Scientist: How does a binder cover exposed hydrophobic side chains while satisfying the charged groups around them? That is the problem at this site on a RelE/ParE family toxin, from a type II toxin-antitoxin system of an unclassified Nitrosomonas. The binder is a nanobody, numbered sequentially rather than by an antibody scheme.

The target is: MKIRILANGKFKVSAIADEDGECPVYNDLKGNLSSQYERYGNNLLDKIDRISDGGFDSFSSKLVHEICKKPKLYEFIQGKLRLIFFHGKGEMIAVCTEIIIKKTQKADPSAVRRAKDAYKAYWLSVDNGSLNVIEEV

The starting nanobody is: EVQLVESGGGLVQPGGSLRLSCAASGFIFFFYDMSWVRQAPGKGLEWVSYISSNGDTTNYADSVKGRFTISRDNSKNTLYLQMNSLRAEDTASYYCARQALFTGVFDVWGQGTLVTVSS

Modelled complex:
């Protein structure tokens, strides 16, 4: 499995990358979202930096929901956007799977299923030493 | 401000019961595994019980197994310790402690609540 580092402060925040190293979360944050969501994406990028610098203790607990108990999966709320993530190994405080646009109060079952698959692949890669980490400057 | 506040301590006779509460504020409570730790007068810290962030896993020190029950209510940001069949040796200050996400070290502590078990 490949992951891309989004922020590397006191804690690491990463996102899932494909076989070619493309990272949908990174691309969304860099402007692949439609223009109506660009402000939310910019604000989310700033909050990812803050999470990396100091963890989650600086944020209201209202900004994070648990969307699955087993495995433990979460969403971080930024306006209309939901950043799906789980806790990684060591100082990897968040491994992000995708950004979704909220249409209902309930978690998107397809996004939850994709995040479960990513969780399994991540920990398998960690356990067998095959995790490929793409550092960004 | 990240904070843990214990309550429910007091004086109780041997064989009695108490329920301790720990109110958490200023952080995302359901991220963290939690423990109770106690300190008898003039003694070192003794780990008492553990509960996982979602409440599904609990562990106890041998000295309290079968008598104490740890629980949590993530909707109320509260950790509990039900203490039954109390003994004189359970006399201690009881602390709730947050376990750090990666290391598991106790990184946030309450002020403690005193439990005295005496005739």
């Amino acid at each position: 499995m490949k992951i891309r580092i989004l922020a590397n402060g006191k804690f690491k925040v990463s996102a899932i990358a494909d076989e070619d190293g493309e990272c949908p979360v990174y691309n969304d944050l860099k402007g692949n979202l439609s223009s109506q969501y660009e402000r939310y994406g910019n604000n989310l990028l700033d909050k990812i930096d803050r999470i990396s610098d100091g963890g989650f203790d600086s944020f209201s607990s209202k900004l994070v929901h648990e969307i699955c108990k087993k495995p433990k999966l979460y969403e971080f709320i930024q306006g209309k956007l939901r950043l799906i993530f789980f806790h990684g190994k060591g100082e990897m405080i968040a491994v992000c799977t995708e950004i979704i646009i909220k249409k209902t109060q309930k978690a998107d079952p397809s996004a939850v299923r994709r995040a479960k698959d990513a969780y399994k692949a991540y920990w398998l890669s960690v356990d067998n030493g095959s995790l490929n980490v793409i550092e960004e400057v | 401000e990240v904070q843990l506040v214990e309550s429910g301590g007091g004086l109780v006779q041997p064989g009695g019961s108490l329920r301790l509460s720990c109110a958490a504020s200023g952080f995302i409570f359901f991220f963290y595994d939690m423990s109770w730790v106690r300190q008898a007068p003039g003694k070192g810290l003794e780990w008492v019980s553990y509960i996982s962030s979602n409440g599904d896993t609990t562990n106890y020190a041998d000295s309290v197994k079968g008598r104490f029950t740890i629980s949590r209510d993530n909707s109320k940001n509260t950790l509990y310790l039900q203490m039954n069949s109390l003994r004189a040796e359970d006399t201690a200050s009881y602390y709730c402690a947050r376990q750090a996400l990666f290391t598991g070290v106790f990184d946030v502590w309450g002020q403690g609540t005193l439990v005295t078990v005496s005739s």

Colleague: Every structure and binding verdict here comes from computation rather than experiment. At the start, the binder's CDR1 loop lays Ile28, Phe30 and Phe31 over a patch including target Phe56, Val64 and Tyr74. CDR2 meets target Lys70 and Lys72, while CDR3 reaches target Asp57 and the region around Gly90. Each step is compared with the reference, the best design so far.

Scientist: Is the Ser52→Asn/Asn54→Gly variant worse at binding than the start?

Colleague: No, it's predicted to be better, and becomes the reference. In CDR2, position 52 has no steady target contact either way, and Gly54 only grazes target Lys72, where Asn54 rested. Binder Ser53 loses its hydrogen bond to that lysine, and binder Asp56 loses packing against target Lys70 but keeps their salt bridge. These contacts don't explain the gain.

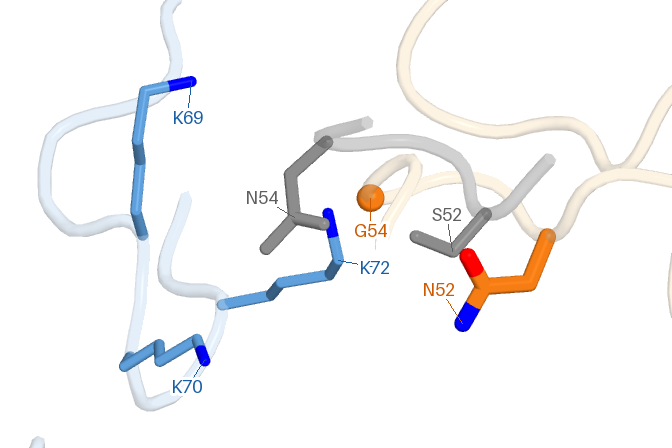
Ser52→Asn/Asn54→Gly, with old side chains gray, new ones orange, and target Lys69, Lys70 and Lys72 blue. Only one of the repeated predictions is pictured each time, with dashes for its possible hydrogen bonds; a bond that most other predictions lack is treated as absent in the text.

Scientist: How does Ile28→Val/Phe102→Tyr change affinity?

Colleague: It probably leaves predicted affinity unchanged, so the reference stays. The shorter Val28 keeps target Ser61 and Val64 but loses Phe56. In CDR3, Tyr102 keeps target Gly90 and Glu91 but loses Phe11, Met92 and Ile93, suggesting those hydrophobic contacts are dispensable.

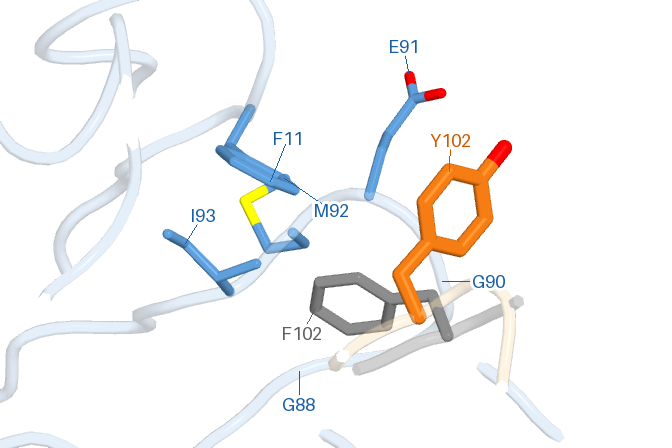
Phe102→Tyr beside target Phe11, Gly90, Glu91, Met92 and Ile93.

Scientist: Tell me plainly whether Phe27→Leu/Phe30→Trp helps or harms binding.

Colleague: It harms predicted binding greatly, leaving no reliable bound arrangement. In the reference's CDR1, Phe27 only brushes target Asp57 and Ser61, whereas Phe30 lies against target Val64, His65, Glu66 and Tyr74. The larger indole may not fit there, though neither replacement is isolated.

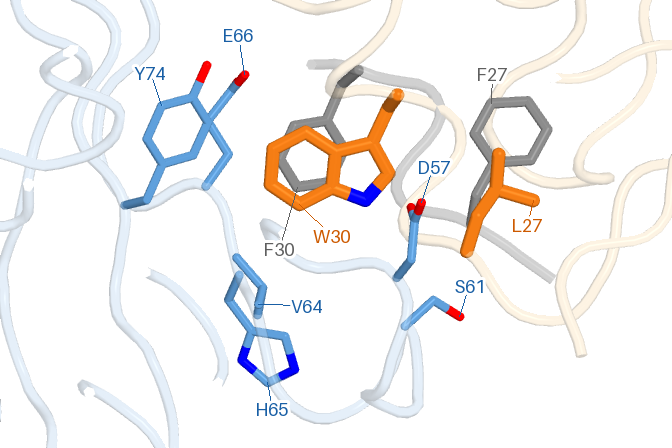
Phe27→Leu/Phe30→Trp with target Asp57, Ser61, Val64 and Tyr74.

Scientist: What's the likely effect of Asp56→Tyr/Phe102→Gln?

Colleague: Likely a large loss in computed binding, and the variant cannot be placed with confidence. Tyrosine removes the CDR2 charge that pairs with target Lys70, while glutamine replaces a ring lying against target Phe11 and Gly90 through Ile93. Either could contribute.

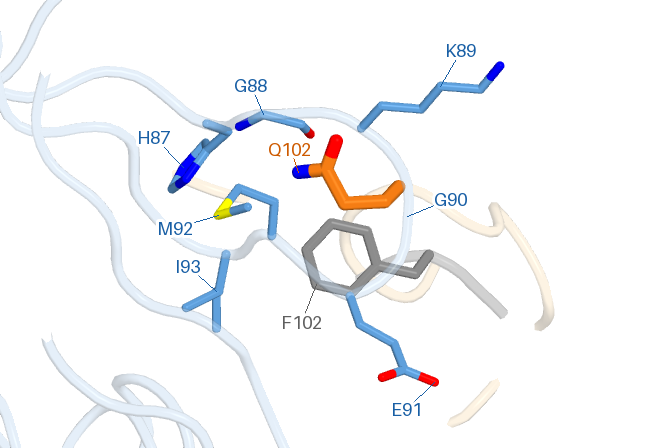
Phe102→Gln beside target His87 through Ile93.

Scientist: Does the Ile28→Phe/Phe31→Thr variant retain less affinity than the reference?

Colleague: Yes, far less by prediction, and its placement is uncertain. Binder Ile28 and Phe31 share target Phe56 and Val64, with Phe31 also reaching target Tyr74, Phe85 and His87. A ring at 28 might crowd this patch, while a short, polar threonine might leave it underfilled.

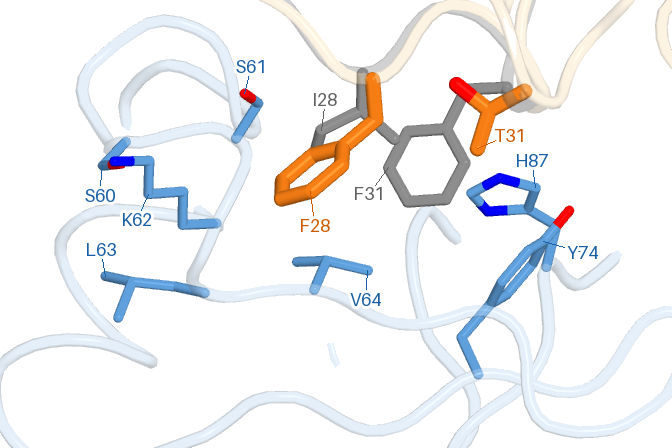
Ile28→Phe/Phe31→Thr laid onto the earlier design's pose, with target Ser61, Val64, Tyr74 and His87.

Scientist: Is Ser53→Met/Leu101→Ser worse at binding than the reference?

Colleague: Yes, it's modelled as far worse, with no dependable pose. In the reference, CDR2's Ser53 skims target Lys72 and CDR3's Leu101 sits against target Ile93. Serine at 101 plausibly gives up hydrophobic contact, while methionine adds bulk beside a charged residue.

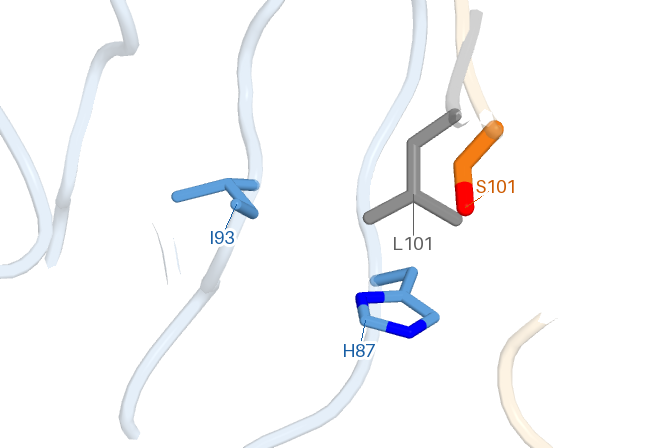
Leu101→Ser laid onto the earlier design's pose, with target His87 and Ile93.

Scientist: How does Phe27→Leu/Phe31→Trp change affinity?

Colleague: It's expected to lower it sharply, and the new contacts are unresolved. Binder Phe27 is peripheral, but Phe31 nestles among target Phe56, Tyr74 and Phe85, where tryptophan may be too large. Leu27 has now appeared in two losing pairs, however, so it could also be responsible.

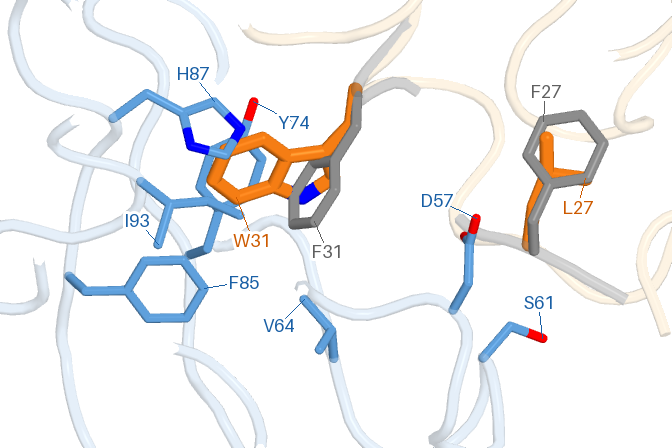
Phe27→Leu/Phe31→Trp laid onto the earlier design's pose, with target Asp57, Val64, Tyr74 and Phe85.

Scientist: Does Ser53→Gln/Arg98→Lys help or harm?

Colleague: It harms computed binding badly, and no trustworthy complex emerges. CDR3's Arg98 forms a salt bridge with target Asp57 in the reference. Lysine keeps the charge but lacks arginine's reach and forked hydrogen-bonding group. That may matter, as may the longer glutamine near target Lys72.

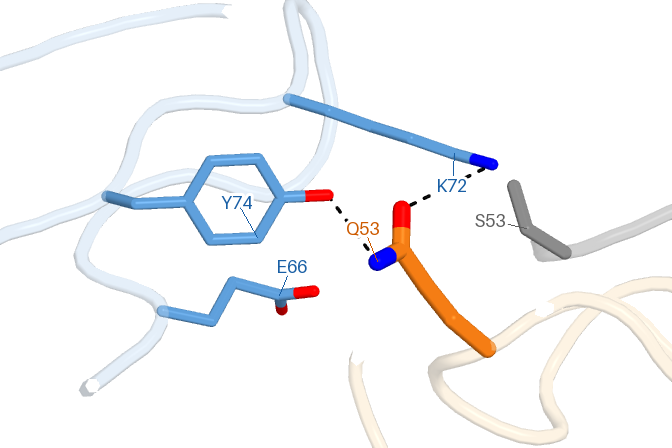
Ser53→Gln with target Glu66, Lys72 and Tyr74.

Scientist: What's the likely effect of Ser53→Ile/Asp56→Glu?

Colleague: Likely a large loss in predicted binding, with the binder's position unsettled. Glutamate lengthens the side chain that pairs with target Lys70, and isoleucine puts a branched hydrocarbon near target Lys72. All three enlargements of binder Ser53 accompany losses, suggesting limited room, although each comes with another replacement.

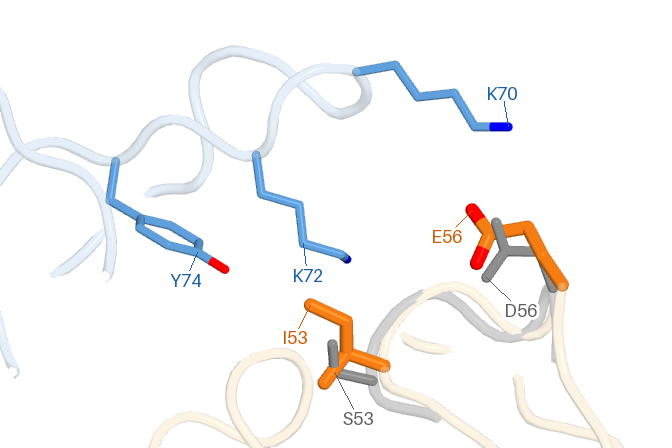
Ser53→Ile/Asp56→Glu laid onto the earlier design's pose, with target Lys70, Lys72 and Tyr74.

Scientist: Does Phe31→Met/Phe102→Thr retain less affinity than the reference?

Colleague: No, it's predicted to hold far more, and becomes the reference. Met31 keeps target Phe56, Val64, Tyr74 and Phe85, losing His87. Thr102 trades the ring's broad contact for a close fit against target Gly90 and a hydrogen bond to its backbone.

Elsewhere, binder Ser53 regains its hydrogen bond to target Lys72, while binder Asp56 and Leu101 gain contact with target Lys69 and Phe56, respectively. Binder Ile28 loses target Phe56, and binder Phe30 loses target His65 and Glu66. Flexible methionine and the new backbone bond may let the loops settle better, but the credit cannot be divided.

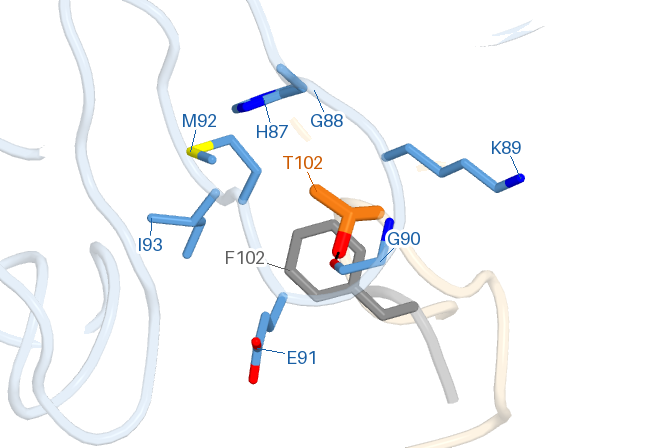
Phe102→Thr beside target His87 through Ile93, including Gly90.

Scientist: Is Leu101→Ala/Thr103→Asp worse at binding than this new reference?

Colleague: Yes, far worse by prediction, with no convincing pose. Binder Leu101 now spans target Phe56, His87 and Ile93, which alanine is probably too short to do. Binder Thr103 rests against target Gly90, where aspartate might bring an unpaired charge.

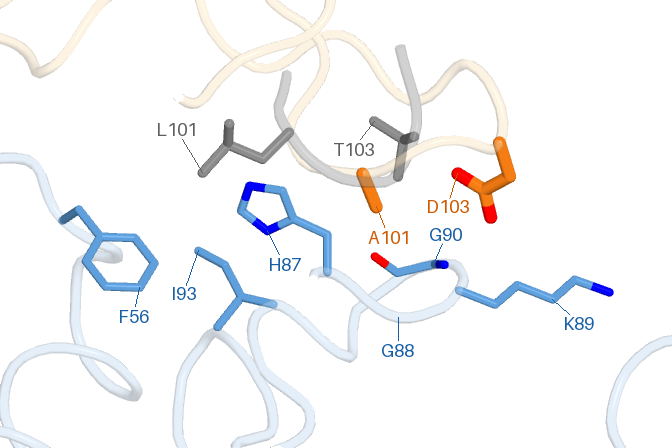
Leu101→Ala/Thr103→Asp with target Phe56, His87, Gly90 and Ile93.

Scientist: How does Arg98→Tyr/Thr102→His change affinity?

Colleague: It's expected to lower it greatly, and the bound geometry is uncertain. Tyrosine cannot reproduce the salt bridge to target Asp57, and histidine may not meet the backbone of target Gly90 as threonine does. Two polar CDR3 contacts are at risk together.

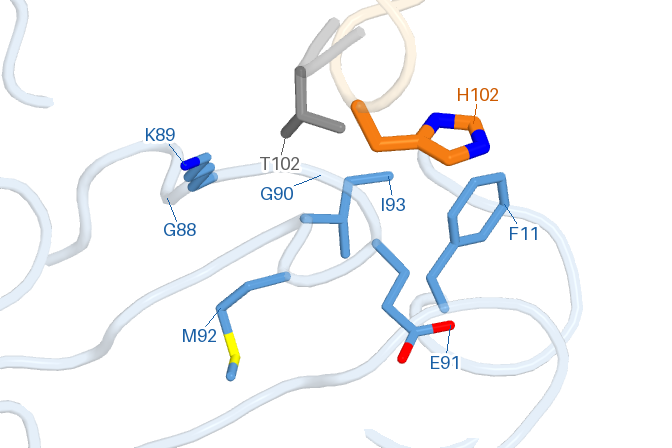
Thr102→His laid onto the earlier design's pose, with target Phe11 and Gly88 through Ile93.

Scientist: Plainly, does Phe30→Ser/Leu101→Phe help or harm?

Colleague: It harms modelled binding severely, leaving no reliable contacts to read. Serine removes the ring covering target Val64 and Tyr74. Phenylalanine keeps position 101 hydrophobic, but may fit less well than leucine among target Phe56, His87 and Ile93.

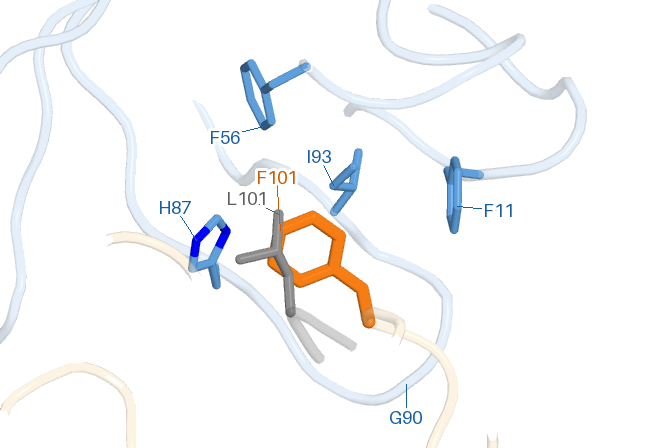
Leu101→Phe with target Phe56, His87 and Ile93.

Scientist: What's the likely effect of Phe27→Gly/Met31→Val?

Colleague: Likely a large loss in computed binding, without a well-defined complex. Valine may not reach as far as methionine toward target Phe56, Tyr74 and Phe85. Binder Phe27 hardly meets target Asp57, but glycine there could loosen CDR1 itself.

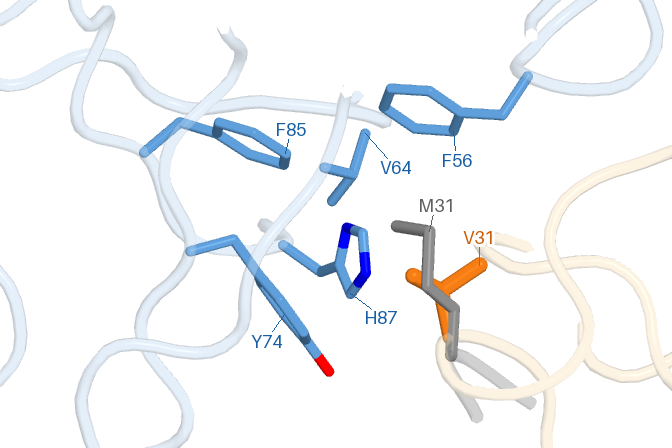
Met31→Val with target Phe56, Val64, Tyr74 and Phe85.

Scientist: Does Ile28→Leu/Thr102→Asn retain less affinity than the reference?

Colleague: Yes, it's predicted to retain far less. Leu28 keeps target Ser61 and Val64 but loses Ser60. Asn102 moves its contact and backbone hydrogen bond from target Gly90 to Gly88. These modest shifts don't fully explain so large a loss, but suggest that exact shape matters at one or both positions.

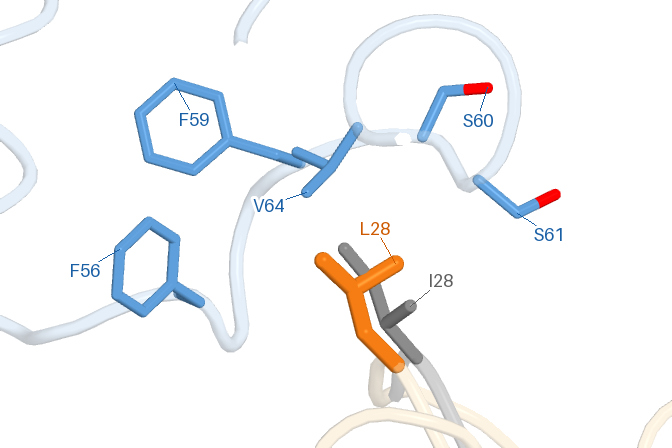
Ile28→Leu with target Phe56, Ser60, Ser61 and Val64.

Scientist: Is Phe30→Tyr/Tyr32→Arg worse at binding than the reference?

Colleague: Yes, it's computed to be far worse, and where it sits is unclear. Tyr30 adds a hydroxyl to the ring against target Val64 and Tyr74, which could be costly to bury. CDR1's Tyr32 hydrogen-bonds to target Asp57 in the reference. Arginine looks complementary, but that aspartate already pairs with binder Arg98, so another positive charge may be unwelcome.

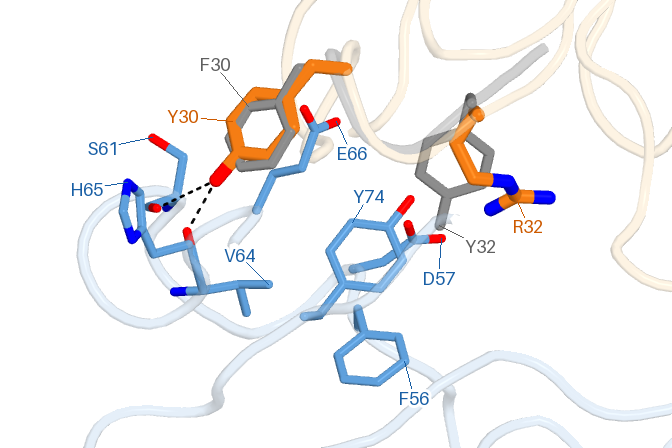
Phe30→Tyr/Tyr32→Arg with target Asp57, Val64 and Tyr74.

Scientist: How does Phe27→Leu/Gly54→Asn change affinity?

Colleague: It's predicted to raise it, and both replacements are kept. Leu27, like phenylalanine, only grazes target Asp57. The restored Asn54 leans against target Lys69, which glycine scarcely reached. Binder Asp56 loses contact with that lysine, and binder Met31 loses target Val64. The asparagine contact may help in this background, though it isn't isolated. Leu27 is tolerated here, which points toward the tryptophans in its earlier losing pairs.

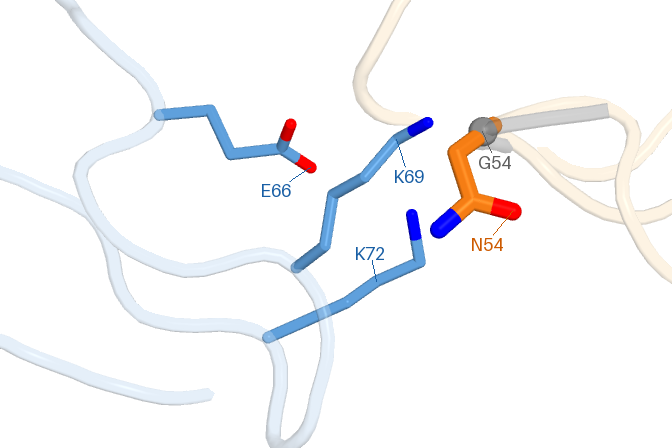
Gly54→Asn with target Glu66, Lys69 and Lys72.

Scientist: Which design is best overall?

Colleague: That one, with a confidently modelled interface and far better predicted binding than the start. Its net changes are Phe27→Leu/Phe31→Met/Ser52→Asn/Phe102→Thr.

Its sequence is: EVQLVESGGGLVQPGGSLRLSCAASGLIFFMYDMSWVRQAPGKGLEWVSYINSNGDTTNYADSVKGRFTISRDNSKNTLYLQMNSLRAEDTASYYCARQALTTGVFDVWGQGTLVTVSS

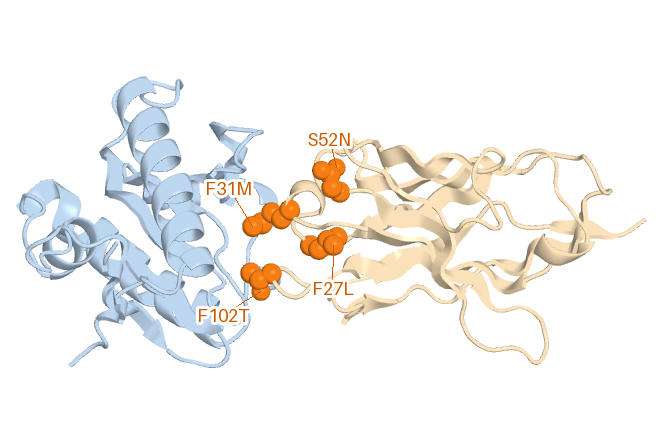
The whole final complex, with the target pale blue, the binder pale orange, and side chains that differ from the start as orange spheres.

Scientist: So what does this target want from a binder?

Colleague: The predictions favor a closely fitted hydrophobic center. Binder Ile28 supplies a branched chain against target Ser60, Ser61 and Val64, and Phe30 a plain ring over target Val64 and Tyr74. The binder's flexible Met31 meets target Phe56, Tyr74 and Phe85, while its midsized Leu101 spans target Phe56, His87 and Ile93.

Around that center, they favor well-placed polar partners: binder Tyr32 and Arg98 for target Asp57, binder Ser53, Asn54 and Asp56 for target Lys72, Lys69 and Lys70 respectively, and a small hydroxyl-bearing residue at 102 for the backbone of target Gly90.

They disfavor tryptophan at binder positions 30 and 31, small residues in the hydrophobic center, bulk at 53, and disturbing either salt bridge, even with the charge preserved. Because the replacements come in pairs, each rule is an inference, but together they favor fit and polar geometry over added aromatic bulk.